# Editing a minibinder against a TonB family protein

The target is a TonB family protein from Pseudomonadaceae.

Target sequence: MAPSGYADTVKNKVIAQIKRPEGAVYKPPPGYKGDPNDFKRQCYIPYEITVDAQGRMLSYEIDRCGDELLDAAAERAIRQAGPFPAPPAGGAAQYTIYGTAIFIK

Starting binder: SLIDRFFRREFGDVEPFHFSLRNNRREIRRLRRLLRERGIEFRADPLPPRFEGDRIVPLGELIFRLPENREVIFSLEDLIRAQ

A model of the two together, with the target as the first chain:
């Protein structure tokens, strides 16, 4: 059956490398007494990763959200997610997986 | 957007697709028609829906087998987020 399990494998390897960068916060108002995490900067960063039949990453791309620190963290996570396992044998010559780097919490 | 570029590259100038947290049956039907016209193999693998508060979110993967032995995989969740 389909290579959908492979897409999850690739995306989970990216998730494992996602780290919120230090400094991706807004300055709280003076006198704020709530949760400091309320001021974490947030975005969704869509990406695509193309791998060959051996699991080597041929290319990647992101839809930059405009936050330099979060965009860089997404790119770092993708670059550090390899090596990927080989896709199932007998499939396509290359696979393009679309995913999202999530910085919401 | 990456997804808009993919659709333009593979299918040409077509009306944009708008996936939602509710019902995507019309969009999937439009996709099947477009792909049939181009001879592109397509599969939609539904997953059990999940709840976000009081909403039912249909989850699933869209898998395209393109010319030149290429395969492209989206999840509906990722498509919706990219909009």
């Amino acid at each position: 059956m389909a290579p959908s399990g492979y897409a999850d494998t690739v995306k989970n390897k990216v998730i494992a490398q996602i780290k919120r960068p230090e400094g991706a916060v807004y300055k709280p108002p003076p006198g704020y007494k709530g949760d400091p995490n309320d001021f974490k900067r947030q975005c969704y960063i869509p990406y695509e990763i193309t791998v060959d039949a051996q699991g080597r990453m041929l290319s990647y791309e992101i839809d930059r959200c405009g936050d330099e620190l979060l965009d860089a963290a997404a790119e770092r996570a993708i670059r550090q997610a390899g090596p990927f396992p080989a896709p199932p044998a007998g499939g396509a010559a290359q696979y393009t997986i679309y995913g999202t780097a999530i910085f919401i919490k | 957007s990456l997804i808009d570029r993919f659709f333009r590259r593979e299918f040409g100038d077509v009306e944009p697709f708008h996936f939602s947290l509710r019902n995507n049956r019309r969009e999937i039907r439009r996709l099947r028609r477009l792909l049939r016209e181009r001879g592109i193999e397509f599969r939609a693998d539904p997953l059990p829906p999940r709840f976000e508060g009081d909403r039912i979110v249909p989850l699933g993967e869209l898998i395209f087998r393109l010319p030149e032995n290429r395969e492209v995989i989206f999840s509906l969740e990722d498509l919706i987020r990219a909009q």

All structures and outcomes here are computed predictions of the interface, not laboratory measurements.

## Variant 1

Is the binder worse than the starting design with histidine in place of Leu2, tyrosine in place of Arg65, serine in place of Asp78 and asparagine in place of Arg81?

Prediction: Yes, it is expected to bind worse, and cannot be placed reliably. Originally, Leu2 nestles against target Tyr47, Glu48 and Glu61 through Asp63, while Asp78 forms a salt bridge with target Lys11. Arg65 touches target Ala92, and Arg81 meets target Tyr44, Thr100 and Ile102. No single edit can be blamed. The start remains the working design.

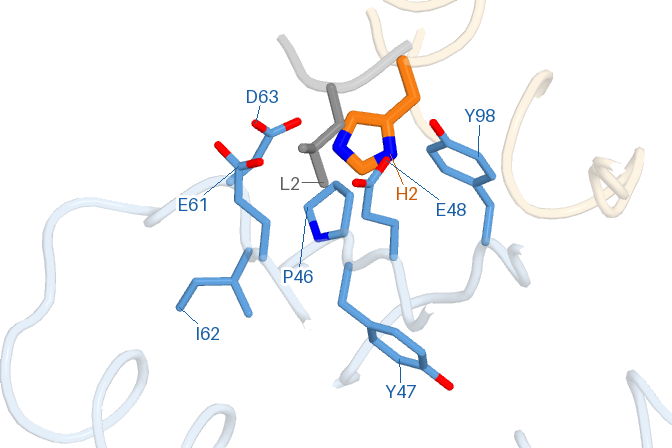
Histidine (orange) in place of Leu2 (gray), overlaid on the earlier pose near target Tyr47, Ile62 and Asp63 (blue). Here and below, any dashes link polar atoms that lie close in one sampled model; a bond that most other predictions lack is treated as absent in the text.

## Variant 2

Is the version with tryptophan in place of binder Glu61 better than the working design?

Prediction: No, they are on par, and the edit is dropped. Glutamate touches target Ser4 but lies near the similarly charged Asp8. Tryptophan rests against target Ser4, Ala7 and Asp8. Removing the charge and broadening the contact apparently bring no net gain.

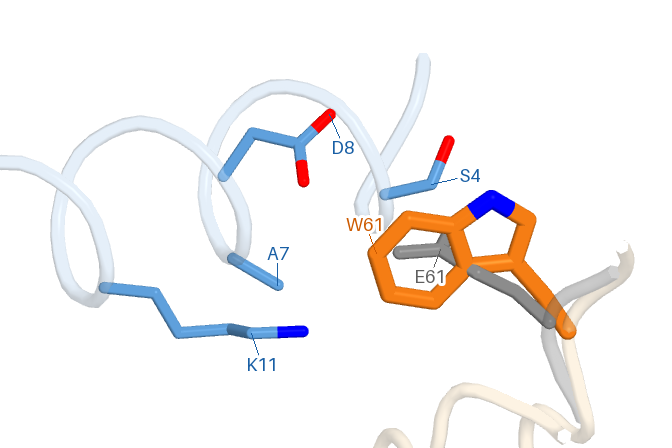
Tryptophan in place of binder Glu61, with target Ser4, Ala7, Asp8 and Lys11.

## Variant 3

Would leucine in place of Asn69 make the binder better or worse than the working design?

Prediction: Far worse, with no dependable binding arrangement. Asn69, in the binder's fifth strand, contacts target Ala92 and Ala93, sharing a backbone hydrogen bond with the latter. Leucine has the same backbone groups, so asparagine's shape or conformational preferences may be what matters.

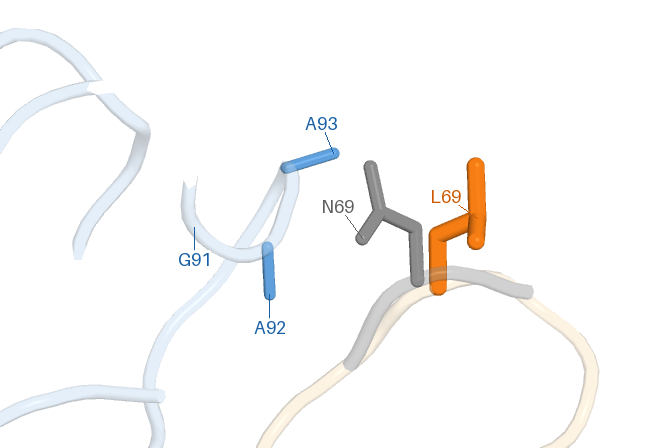
Leucine in place of Asn69, beside target Gly91, Ala92 and Ala93.

## Variant 4

Is the binder worse than the working design with phenylalanine in place of Leu2?

Prediction: Yes, modelled binding is worse, and its position is uncertain. Leucine, in the first helix, fits against target Tyr47, Ile62 and their neighbours. Phenylalanine is also hydrophobic, but its larger, rigid ring may fit poorly there.

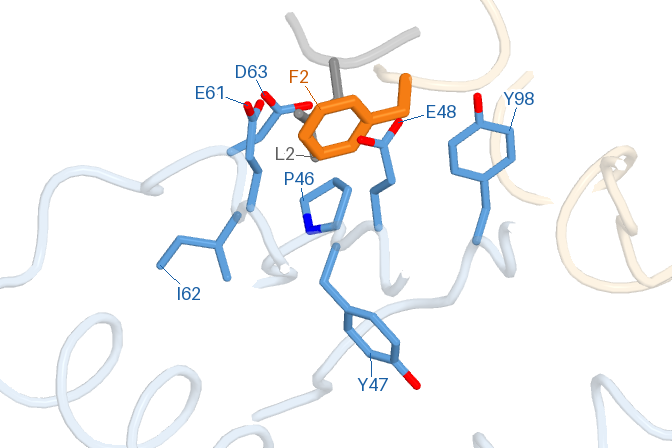
Phenylalanine in place of Leu2, near target Tyr47, Ile62 and Asp63.

## Variant 5

Is a binder with phenylalanine in place of Asp45, valine in place of Pro46 and asparagine in place of Leu47 better than the working design?

Prediction: Yes, it is better, and becomes the working design. Asp45, in the first strand, only grazes target Ser4, whereas phenylalanine lies against target Met1, Ala2 and Pro3. Binder Arg5 also gains a salt bridge with target Glu48. The other edited positions make no lasting contact. Covering the target's nonpolar tip plausibly helps, although phenylalanine is not tested alone.

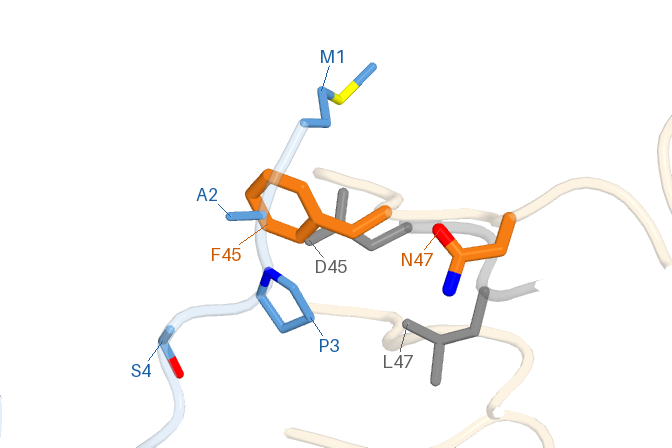
Phenylalanine in place of Asp45 and asparagine in place of Leu47, with target Met1 through Ser4.

## Variant 6

Would the variant with leucine in place of binder Asn24 fare better or worse than the working design?

Prediction: Neither; it is about the same, and is not kept. This loop position stays clear of the target with either residue. Binder Arg5 switches its salt bridge from target Glu48 to Asp63.

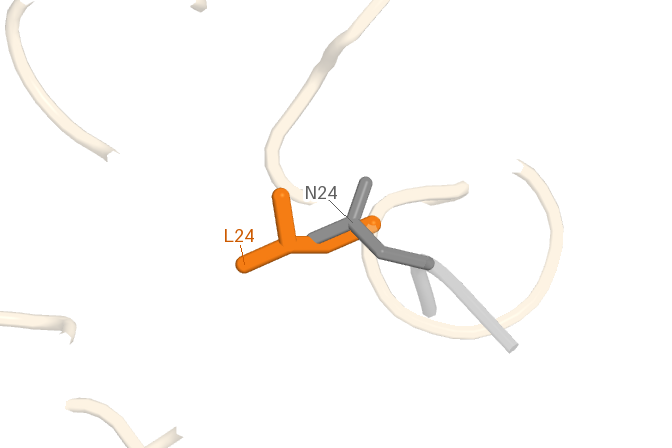
Leucine in place of Asn24, with no target residue close enough to draw.

## Variant 7

Does the working design get worse with alanine in place of Asn69, tyrosine in place of Ile73, methionine in place of Phe74 and glutamine in place of Asp78?

Prediction: Yes, far worse, and no reliable complex emerges. Ile73 had touched target Ala7 and paired its backbone with target Thr96 and Tyr98, while Phe74 leaned on that tyrosine. The edits may disturb this strand pairing, and they remove both Asn69's side chain and the charge facing target Lys11. Their effects cannot be separated.

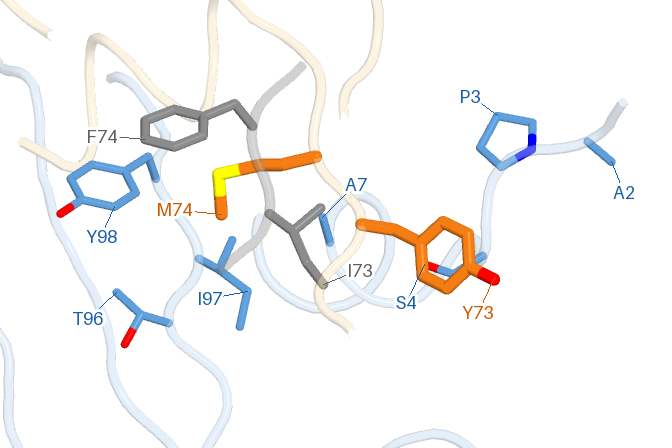
Tyrosine in place of Ile73 and methionine in place of Phe74, overlaid on the earlier pose near target Ala7, Thr96 and Tyr98.

## Variant 8

Is the binder with serine in place of Glu68 better than the working design?

Prediction: No, it is poorer. Neither residue at this loop position holds contact with the target. Binder Arg65 gains a hydrogen bond to target Gly90's backbone, and Arg5 loses its bridge to target Glu48, but these shifts offer no clear explanation.

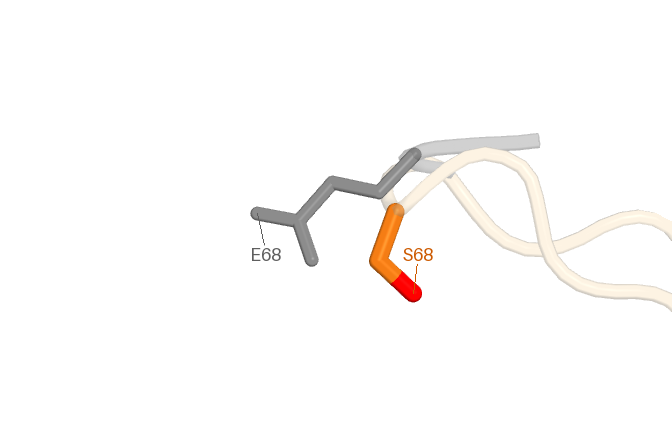
Serine in place of Glu68, with no target residue within drawing range.

## Variant 9

Would tyrosine in place of Phe45, asparagine in place of Glu71 and phenylalanine in place of Val72 leave the working design better or worse?

Prediction: Far worse, without a trustworthy placement. Glu71 had formed backbone hydrogen bonds with target Gln94 and Thr96, and Val72 had sat against target Thr96 and Tyr98. Asparagine generally favors strands less, phenylalanine may crowd the pairing, and tyrosine adds a hydroxyl near the target's nonpolar tip. Any could contribute.

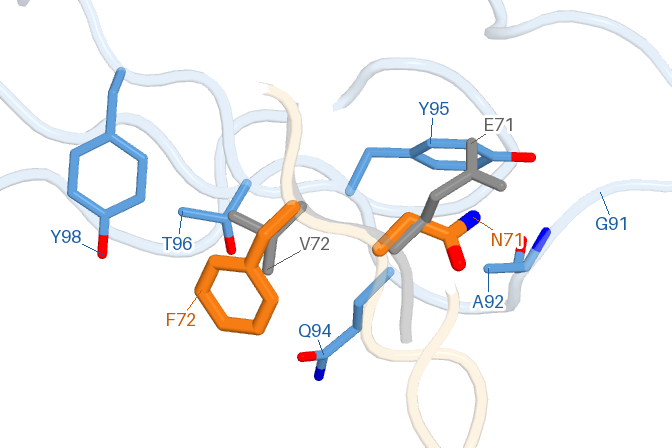
Asparagine in place of Glu71 and phenylalanine in place of Val72, overlaid on the earlier pose near target Gln94, Thr96 and Tyr98.

## Variant 10

Is the binder worse than the working design with valine in place of Ala44?

Prediction: No, it is expected to bind about the same, and alanine stays. Neither residue engages the target from this first-strand position, which probably explains why the extra bulk is tolerated.

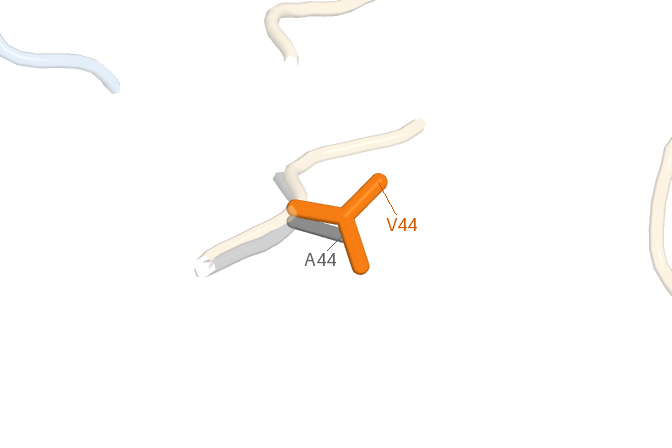
Valine in place of Ala44, with no target residue near enough to show.

## Variant 11

Is the version with aspartate in place of binder Pro58 better than the working design?

Prediction: Yes, it is better, and the edit carries forward. The contacts do not explain why: this loop position has no persistent target partner before or after. Binder Arg5 loses its bridge to target Glu48, suggesting that bridge is dispensable.

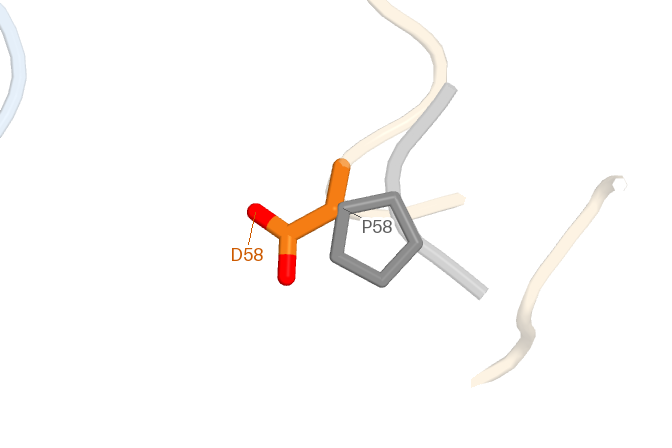
Aspartate in place of Pro58, with no target residue close enough to appear.

## Variant 12

Would a binder with lysine in place of Leu2, arginine in place of Glu61 and valine in place of Ile73 be better or worse than the working design?

Prediction: Far worse, and where it sits is unresolved. Lysine puts a charge where leucine fitted against target Tyr47 and Ile62, and valine shortens the side chain touching target Ala7. Arginine might complement target Asp8, but replaces a glutamate that hydrogen-bonds to target Ser4's backbone. The cause is not isolated.

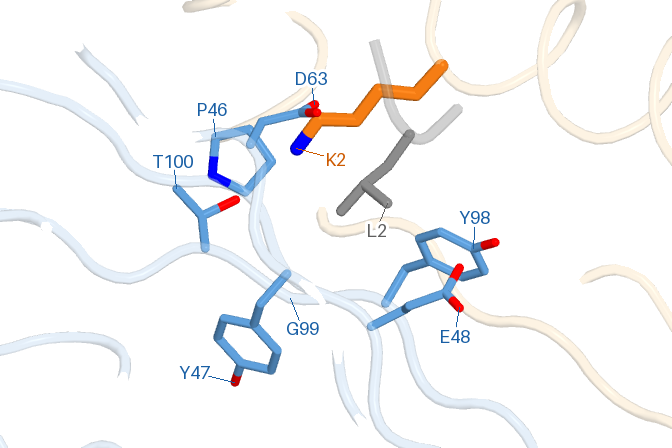
Lysine in place of Leu2, overlaid on the earlier pose near target Tyr47, Glu48 and Asp63.

## Variant 13

Does the working design get worse with proline in place of Glu15, aspartate in place of His18, serine in place of Asn23 and aspartate in place of Ser75?

Prediction: No, computed binding is better, and all four edits are kept. Ser75, in the fifth strand, merely brushes target Lys11. Aspartate forms a salt bridge with that lysine, while binder Asp78 gives up its own. The new pairing may be better placed, though the three loop edits, which lack stable target contacts, could help indirectly.

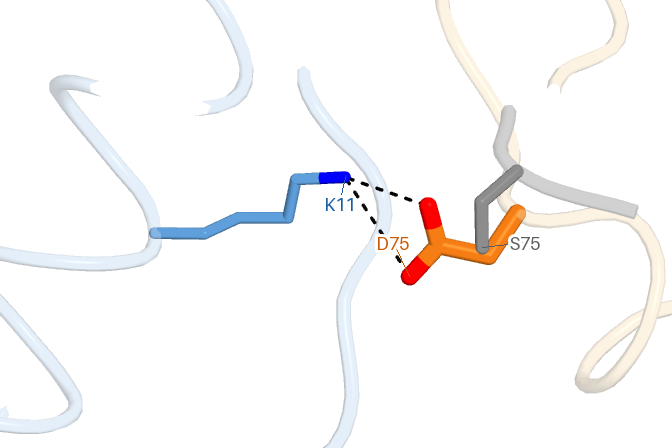
Aspartate in place of Ser75, beside target Lys11.

## Variant 14

Does leucine in place of Asn24 improve on the current working design?

Prediction: No, it is far poorer. The position still makes no lasting target contact. Binder Arg5 again trades target Glu48 for Asp63, while binder Arg9 picks up target Glu48, which hardly explains the drop. The same edit is neutral in variant 6, so its effect seems to depend on the intervening edits, perhaps the neighbouring Ser23.

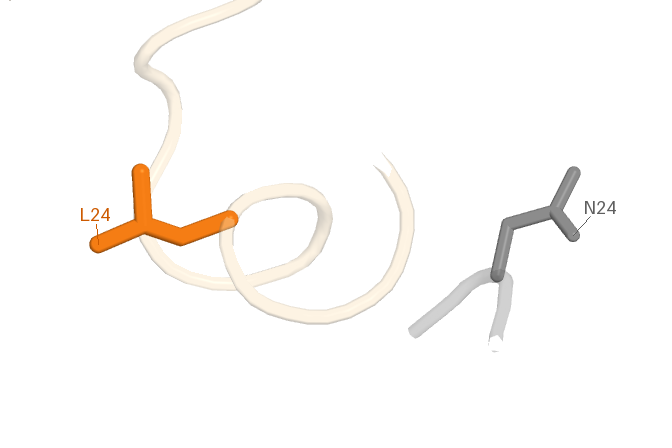
Leucine in place of Asn24, with the old binder overlaid on the new pose and no target residue in range.

## Variant 15

Would aspartate in place of binder Glu61 make the working design better or worse?

Prediction: Worse. Glutamate hydrogen-bonds to target Ser4's backbone, whereas the shorter aspartate only skims target Pro3 and Ser4. Since the large, uncharged tryptophan is tolerated in variant 2, reach may matter more here than negative charge.

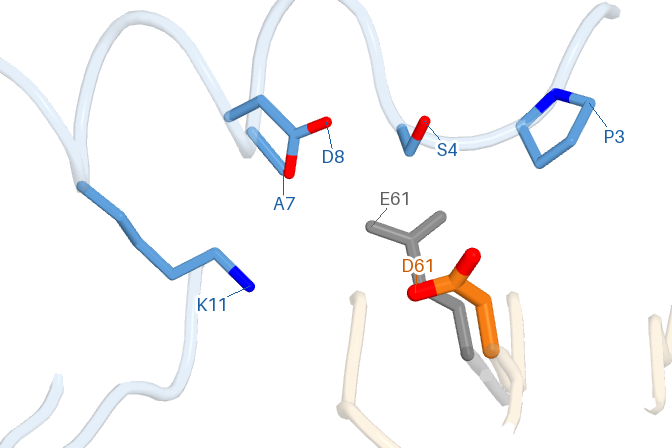
Aspartate in place of binder Glu61, near target Pro3, Ser4 and Asp8.

## Variant 16

Is the binder worse than the working design with glycine in place of Asn69?

Prediction: Yes, it is expected to bind far worse. Glycine keeps the backbone hydrogen bond with target Ala93 but loses the packing against target Ala92 and Ala93, and may loosen the strand. Leucine also fares badly, suggesting that bulk alone cannot replace asparagine.

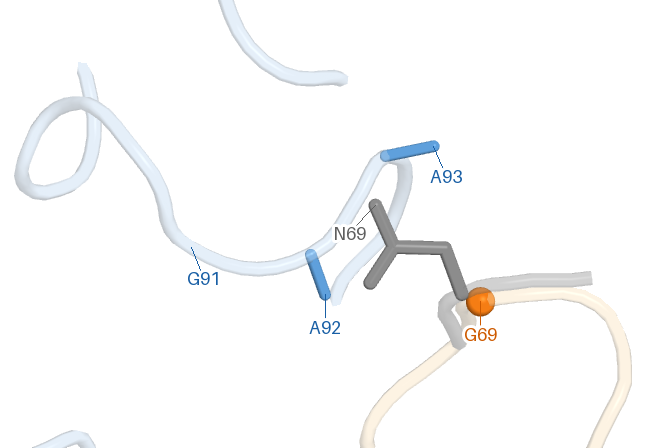
Glycine in place of Asn69, beside target Gly91, Ala92 and Ala93.

## Variant 17

Is a binder with leucine in place of Asn24, isoleucine in place of Leu76 and aspartate in place of Glu77 better than the working design?

Prediction: No, it is poorer. Neither the loop position nor the two in the third helix contact the target consistently, so the interface explains little. Variant 14 makes Leu24 a suspect.

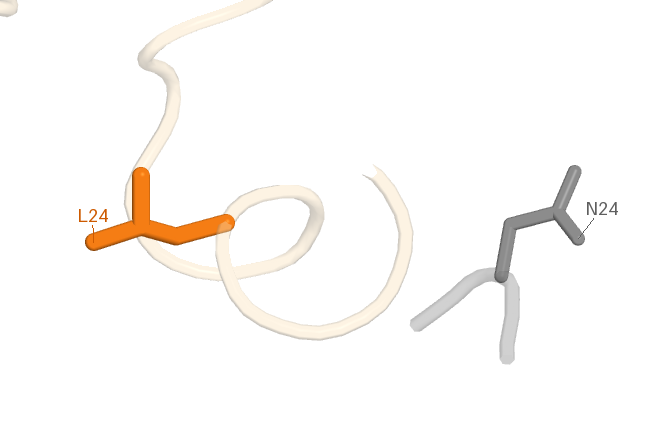
Leucine in place of Asn24, with the old binder laid onto the new pose and no target residue nearby.

## What the target wants

The best design is variant 13, which also carries the edits of variants 5 and 11. It is predicted to bind far better than the start, with a confidently modelled interface.

Final binder: SLIDRFFRREFGDVPPFDFSLRSNRREIRRLRRLLRERGIEFRAFVNPPRFEGDRIVDLGELIFRLPENREVIFDLEDLIRAQ

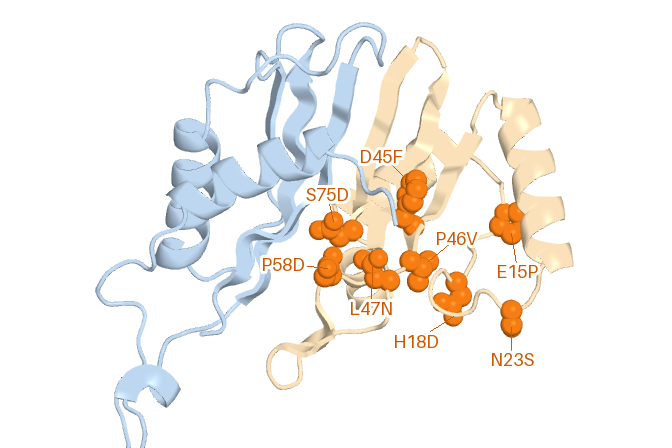
The final complex, with the target pale blue, the binder pale orange and side chains that differ from the start as orange spheres.

The predictions favor a binder strand, Asn69 through Phe74, whose backbone pairs with target Ala93 through Tyr98. Asparagine at position 69 has the clearest support, while Glu71 and the hydrophobic Val72, Ile73 and Phe74 are changed only in groups, all unfavorable.

Around that strand, they favor leucine at binder position 2 against target Tyr47 and Ile62, and a side chain at 61 long enough to reach target Ser4. Phenylalanine at 45 on the target's nonpolar tip and aspartate at 75 facing target Lys11 both belong to favorable combinations.

They disfavor leucine or glycine at binder position 69, phenylalanine at 2 and aspartate at 61. Binder loops outside the interface also count: the predictions favor Asp58, prefer Glu68 to serine and, in the final sequence, strongly prefer Asn24 to leucine.